# A helical minibinder against a ubiquitin-like protein of Aphanomyces astaci

The target was a ubiquitin-like domain-containing protein from Aphanomyces astaci, possibly represented here by a single domain.

Target sequence: MFRVRVASTEIAVPLPPDASLTAGFVKQFVVESNLEIDVLPSQLRLIVKGKILADDDVVDATQTAAAPAVMHILPSEHEIQSMLAREAEAKRIHDIR

The site spanned strand residues (Arg45, Ile47, His72, Ile73, Leu74), loop residues (Ile37, Gly50 to Ile52, Pro75, Ser76) and a helical stretch from Glu77 to Lys91. The binder had 63 residues and three helices.

Starting binder sequence: SNKLSKEEERALKRIYGYAYMLVQMIKEGSEEAKEELKNLLERVKDNDIAKEIVIALIKELMQ

Co-folded model of the target and the binder:
């Protein structure tokens, strides 16, 4: 199985029969697994041996034999827009003085 | 100043963690991480807090 760590949780991703395991499959499995992660696959970045994998990149279980691969979660577009709105308001308050 | 919401704190932690990893990868010679860091900066360019976090990590790289 391909092992991946996301936040503090390690997830074991089963190898598909008769097909190559892709980074996109791993991301989809992580989103669909029973994790407390409410994210989209497009927010995930899979890093294996210092490489940031594209969804079509093939992976295999031997790459995670010694340690799990690392998966990072990026903020959603909504979270970024929320931060932009707050900063704009803070700047207006500051400028009033 | 305004207090950050939990959602904003989570977004900043996610930005920091990913940017930190990208900087370490760049120190190890990753050209791919350079491009990804540019993409991250583009996504947060209009947010001063997030942009300054990324810039501070880049300055660490130059040391």
């Amino acid at each position: 199985m391909f092992r991946v760590r996301v936040a503090s949780t390690e997830i074991a991703v089963p190898l598909p029969p008769d097909a190559s395991l892709t980074a996109g499959f791993v991301k989809q499995f992580v989103v669909e697994s029973n994790l407390e992660i409410d994210v989209l696959p497009s927010q995930l970045r899979l890093i294996v041996k210092g490489k940031i994998l594209a969804d079509d990149d093939v992976v295999d279980a031997t790459q995670t034999a010694a340690a799990p691969a690392v998966m990072h979660i990026l903020p959603s577009e909504h979270e970024i827009q929320s931060m932009l709105a707050r900063e704009a308001e803070a700047k207006r308050i500051h400028d009033i003085r | 100043s305004n207090k950050l919401s939990k959602e904003e704190e989570r977004a900043l932690k996610r930005i920091y963690g990913y940017a930190y990893m990208l900087v370490q990868m760049i120190k190890e010679g990753s050209e791919e991480a350079k491009e990804e860091l540019k993409n991250l900066l583009e996504r947060v360019k209009d947010n001063d807090i997030a942009k300054e976090i990324v810039i501070a990590l880049i300055k660490e790289l130059m040391q």

All structures and binding effects reported here were predicted by computation, and none was measured. Each mutant was compared with the parent sequence, meaning the best design up to that point. Changed residues always belong to the binder.

## Helices 1 and 2 along the strands and loops

Relative to the parent sequence, the Gly17 to Leu mutant was predicted to bind about equally well. Both residues only grazed target His72 from helix 1, so the added bulk found no new surface to cover. The change was not kept.

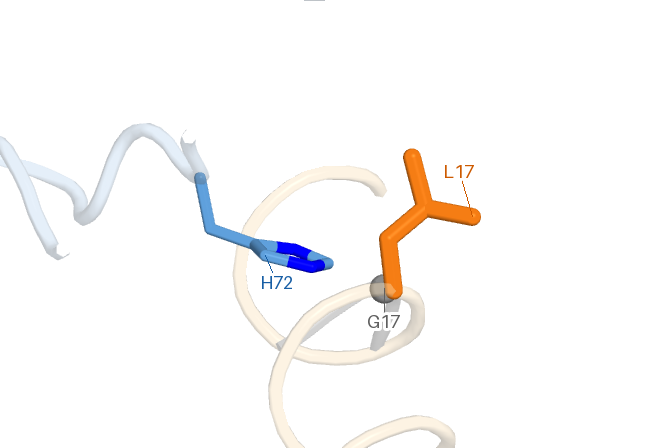
Gly17 to Leu near target His72, with the old side chain in gray, the new one in orange and target residues in blue. Only one of the repeated predictions is pictured each time, with dashes for its possible hydrogen bonds; the text counts only contacts that most of the models share.

Met25 to Asp amounted to a large predicted setback. The methionine, in helix 1, had rested on target Ile47, Gly50, Lys51 and Ile52, whereas the mutant could not be placed on the target with confidence. A short, charged side chain probably could not cover this largely nonpolar patch.

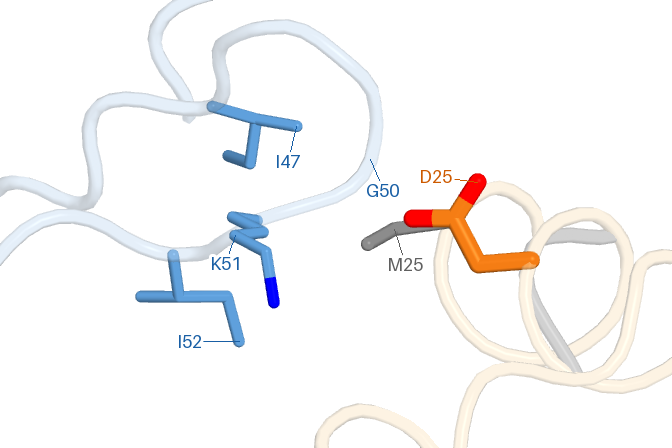
Met25 to Asp with target Ile47, Gly50, Lys51 and Ile52.

Once Arg43 was changed to Gln, the modelled interaction weakened. From helix 2, the arginine had donated a hydrogen bond to the backbone of target Pro75 and formed a salt bridge with Glu77. Glutamine merely brushed target Leu74, suggesting that it lacked the necessary reach or charge.

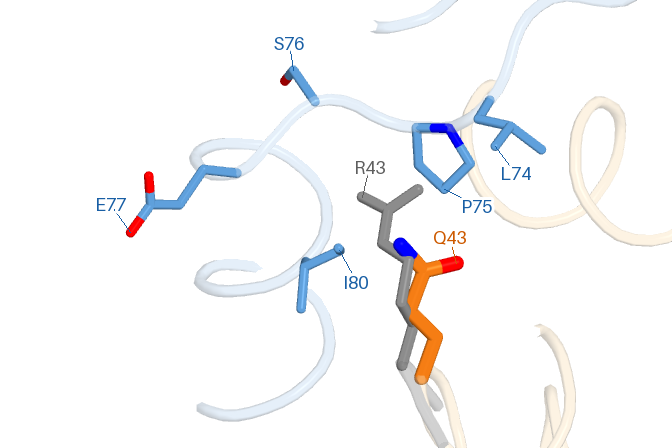
Arg43 to Gln with target Leu74, Pro75, Glu77 and Ile80.

## Helix 1 and the loop after helix 2

A mutant combining Leu12 to Asn, Ile15 to Glu, Tyr18 to Trp and Asp46 to Glu fell far below the parent sequence in predicted binding. In helix 1, Leu12 had contacted target Met83, Ile15 had contacted Pro75, and Tyr18 had lain across Arg45, His72 and Leu74. Asp46, in the loop, had only skimmed target Leu84 and Glu87. No reliable binding arrangement emerged. Replacing two nonpolar contacts with polar groups was a plausible cause, but the four effects could not be separated.

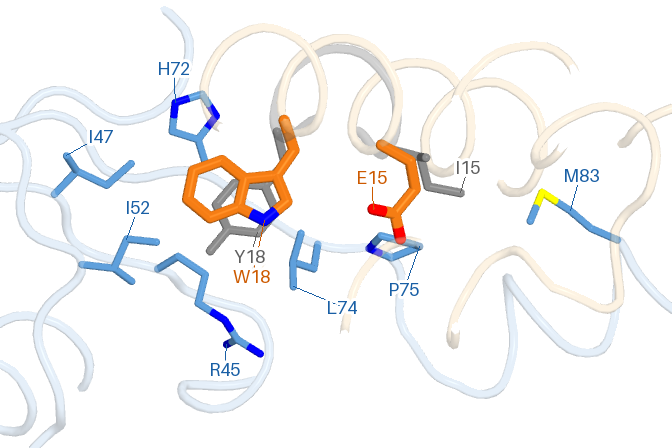
Tyr18 to Trp and Ile15 to Glu, laid onto the parent's pose, with target Arg45, His72, Leu74 and Pro75.

Glu8 to Lys left the binder holding the target about as tightly as before in the model. Lysine kept the helix 1 contact with target Met83 but gave up the packing and salt bridge with Arg86. Binder Asp48 also lost its packing on target Glu87 and its salt bridge with Lys91. These charge pairs apparently contributed little, and Glu8 was retained.

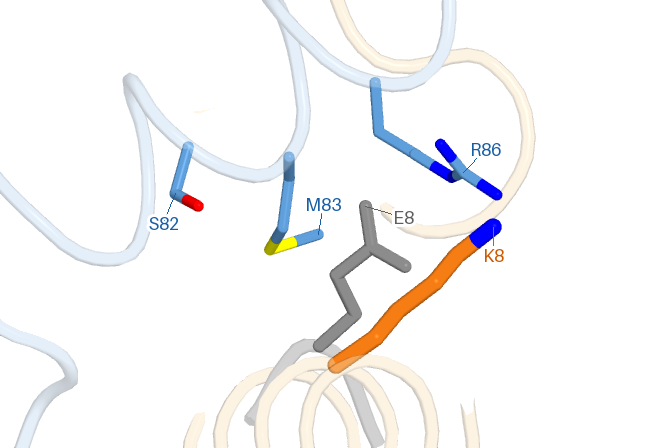
Glu8 to Lys with target Ser82, Met83 and Arg86.

The sequence containing Ile15 to Lys was predicted to bind far more loosely. Isoleucine had packed against target Pro75, and with lysine the position of the binder became uncertain. Burying a charge against the nonpolar proline ring was probably costly, which would also fit the earlier mutant carrying Glu15.

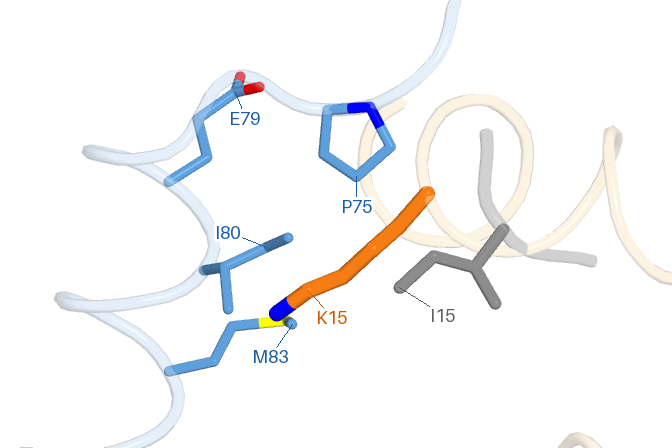
Ile15 to Lys, laid onto the parent's pose, with target Pro75, Glu79, Ile80 and Met83.

## The Ile52 loop, the Met83 helix and their margins

Compared with the parent sequence, the Glu32 to Gln mutant was probably the stronger binder. Both helix 2 residues packed on target Ile52 and hydrogen-bonded to its backbone, so the contacts did not explain the gain. A neutral amide may have been easier to shield from water than a carboxylate. This mutant became the parent sequence.

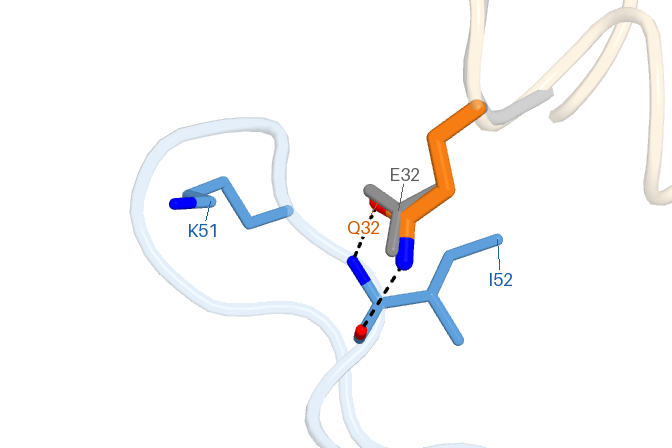
Glu32 to Gln with target Lys51 and Ile52.

Asn47 to Val represented a predicted improvement and was carried forward. This loop residue gave up a hydrogen bond to the backbone of target Met83 but extended its packing from Met83 to Leu84, suggesting that nonpolar contact was worth more here. Binder Leu4, Glu8 and Ile49 gained contacts with target Arg86, Ser82 and Glu87, respectively, while binder Asp48 stopped packing on Glu87.

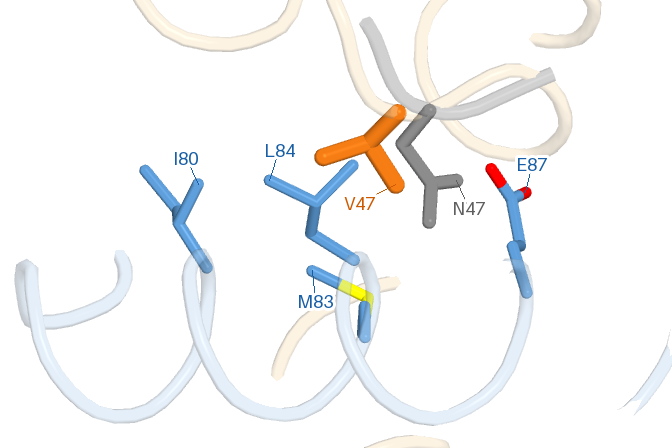
Asn47 to Val with target Ile80, Met83, Leu84 and Glu87.

With Leu22 changed to Glu, the computed interaction weakened. The leucine had made only marginal contact with target Ile52, and glutamate made no lasting contact. So small a difference hardly explained the result, although the charge may have disturbed the packing of helix 1 within the binder.

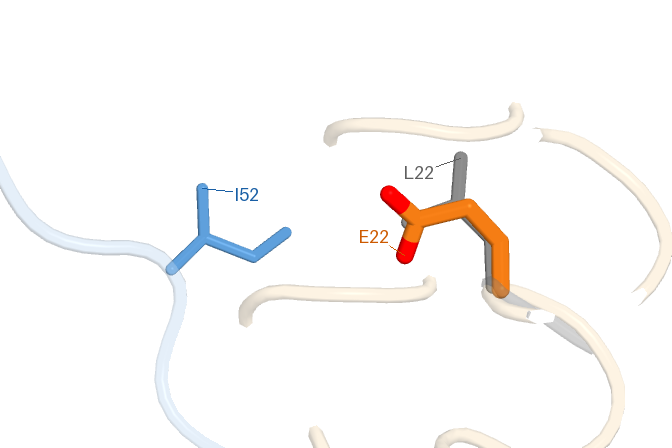
Leu22 to Glu near target Ile52.

The Leu4 to Arg mutant performed much like the parent sequence in the prediction and was not kept. Leucine, in the N-terminal loop, had leaned on target Arg86, which the like-charged arginine scarcely reached. This peripheral contact seemed dispensable.

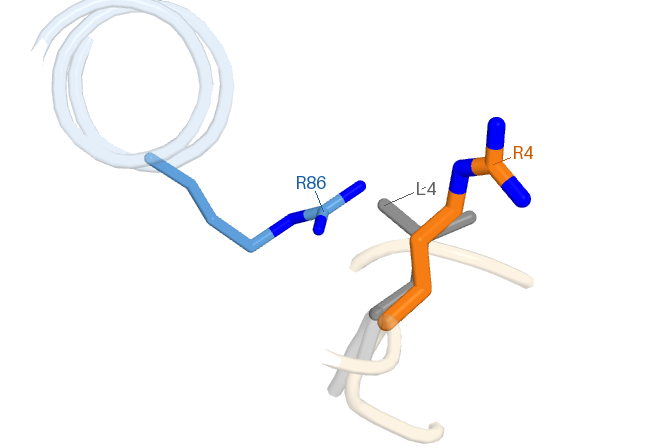
Leu4 to Arg near target Arg86.

Val47 to Glu made the binder's predicted hold on the target much weaker. The packing on target Met83 and Leu84 vanished, and glutamate found no stable partner. Other contacts shifted too, including the loss of the hydrogen bond from the binder's Asp48 backbone to target Glu87. The three residues tried here suggested that this patch preferred a nonpolar side chain, tolerated a neutral polar one and rejected an acid.

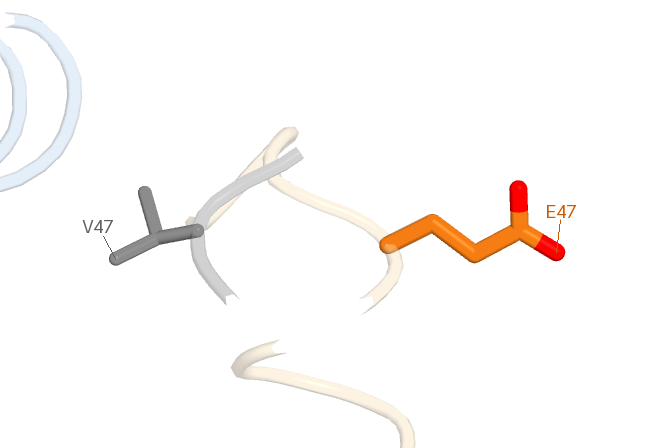
Val47 to Glu, with the old binder laid onto the new pose and no target residue close enough to be drawn.

## Helix 1 and its neighbours around Pro75

The sequence containing Arg14 to Gln bound more tightly in the model and became the parent sequence. Both helix 1 residues packed on target Ile73. Binder Arg10 gained contact with target Ile37, Ala11 moved from target Glu79 to Pro75, and Glu8 lost its hydrogen bond to target Ser82. The smaller, neutral side chain may have let the helix settle against more nonpolar surface.

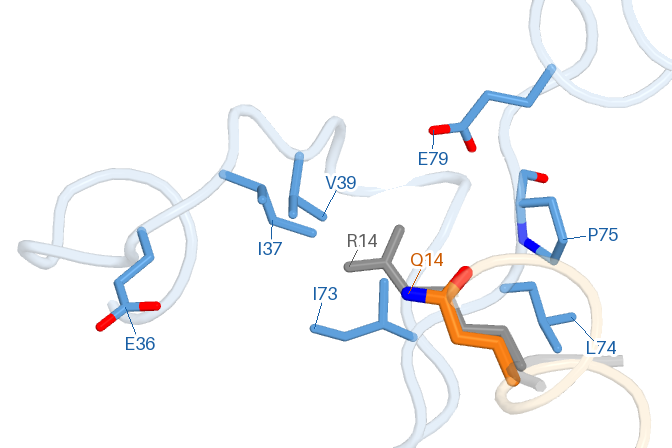
Arg14 to Gln with target Ile37, Ile73, Leu74, Pro75 and Glu79.

Against this parent sequence, the Ala11 to Leu mutant was probably an equally good binder. Leucine extended the helix 1 contact from target Pro75 to Glu79 and Met83, and binder Asp48 regained its salt bridge with target Lys91. However, binder Glu8 shifted its packing from target Met83 to Arg86, and Arg10 left target Ile37. Gains and losses may have cancelled, and the change was not adopted at this stage.

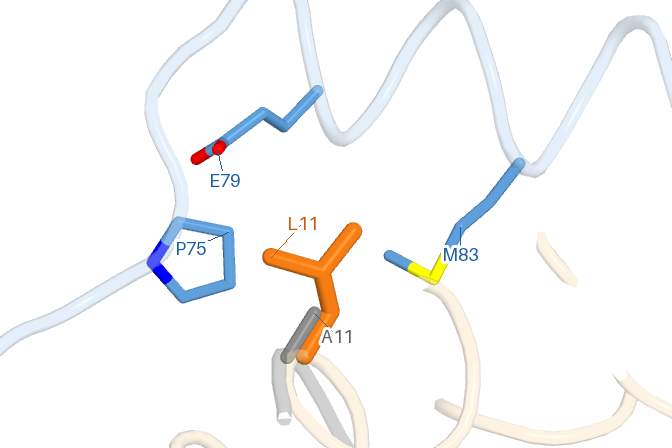
Ala11 to Leu with target Pro75, Glu79 and Met83.

Together, Glu8 to Gln, Arg43 to Lys, Asp46 to Gln and Asp48 to Glu were predicted to be neutral. Gln8 replaced the salt bridge to target Arg86 with a hydrogen bond. Lys43 lost the bridge to target Glu77 but packed on Ile80 and kept the hydrogen bond to the Pro75 backbone. Gln46 settled on target Leu84, and the Glu48 backbone, in helix 3, still bonded to target Glu87. Since Gln43 had lost the Pro75 bond, that bond may have mattered more than the salt bridge, although compensation among the changes was possible. None was kept.

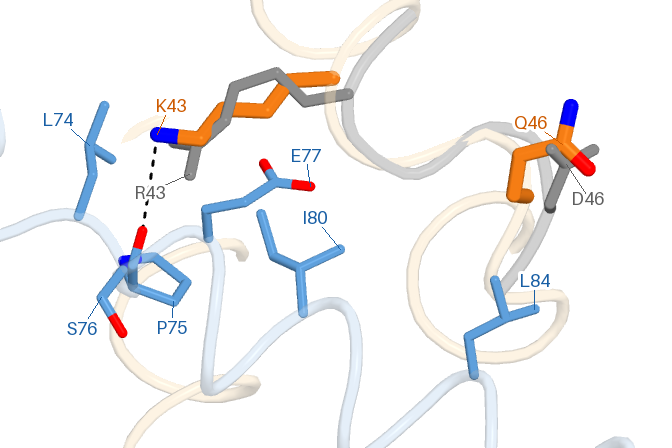
Arg43 to Lys and Asp46 to Gln with target Pro75, Glu77, Ile80 and Leu84.

After Arg10 to Met, Tyr18 to Phe, Met21 to Leu and Val44 to Ser were introduced, the modelled interaction weakened sharply. Met10 lost the arginine's packing on target Ile37 and salt bridge with Glu79. Phe18 preserved the tyrosine's packing, while Leu21 kept target Ile47 but lost His72. In helix 2, Ser44 lost a faint contact with target Ile80. These losses may have added up, but no single change could be blamed.

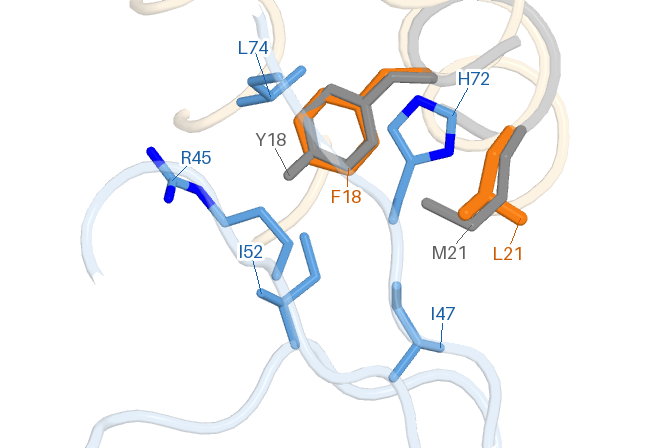
Tyr18 to Phe and Met21 to Leu with target Arg45, Ile47, His72 and Leu74.

A mutant with Glu8 to Asp, Ala11 to Leu, Lys13 to Gly and Tyr20 to Lys, all in helix 1, outperformed the parent sequence in the prediction and replaced it. Asp8 kept the salt bridge with target Arg86 and packed there instead of on Met83. Leu11 again covered target Pro75, Glu79 and Met83, and binder Asp48 regained its bridge to target Lys91. Positions 13 and 20 made no persistent target contact before or after. Because Leu11 alone had been neutral, the gain apparently required at least one of the other changes.

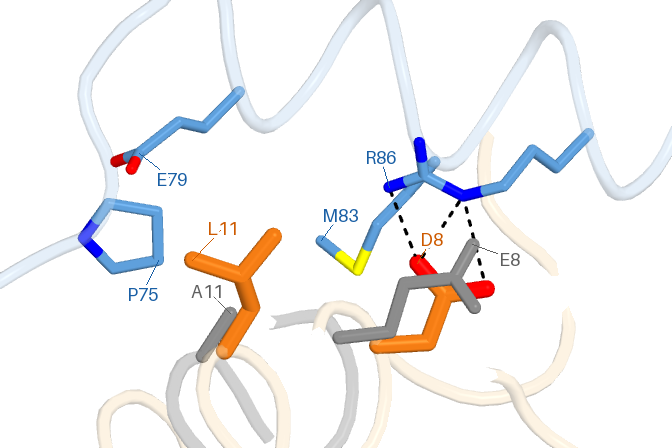
Ala11 to Leu and Glu8 to Asp with target Pro75, Glu79, Met83 and Arg86.

Ile15 to Ala loosened the binder's predicted grip, and isoleucine was retained. Alanine only just reached target Pro75. The penalty was smaller than lysine had caused in an earlier parent, consistent with lost packing costing less than a buried charge.

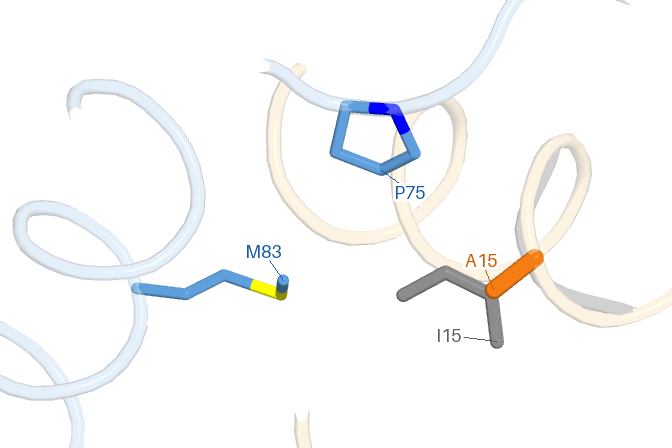
Ile15 to Ala with target Pro75 and Met83.

## The whole interface

The best design carried Glu8 to Asp, Ala11 to Leu, Lys13 to Gly, Arg14 to Gln, Tyr20 to Lys, Glu32 to Gln and Asn47 to Val. It was predicted to bind far better than the starting design, with a confidently modelled interface.

Final binder sequence: SNKLSKEDERLLGQIYGYAKMLVQMIKEGSEQAKEELKNLLERVKDVDIAKEIVIALIKELMQ

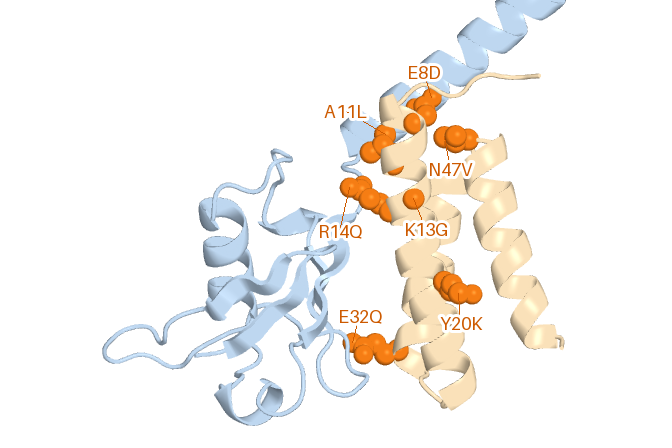
The final complex, with the target in pale blue, the binder in pale orange and side chains that differ from the start as orange spheres.

The predictions favored nonpolar side chains at three binder positions: Ile15 on target Pro75, Met25 on the Gly50 to Ile52 loop, and Val47 on Met83 and Leu84. Binder Tyr18 and Met21 covered the target's strands and Leu12 met target Met83, although these were changed only in combination. Among polar positions, the predictions favored a long, positively charged residue at 43 that reached the backbone of target Pro75, and neutral glutamines at 14 and 32, beside target Ile73 and Ile52. Binder positions 4, 8, 11 and 17 tolerated the changes tried. The changes to avoid were lysine or a small side chain at 15, an acid at 22, 25 or 47, and glutamine at 43.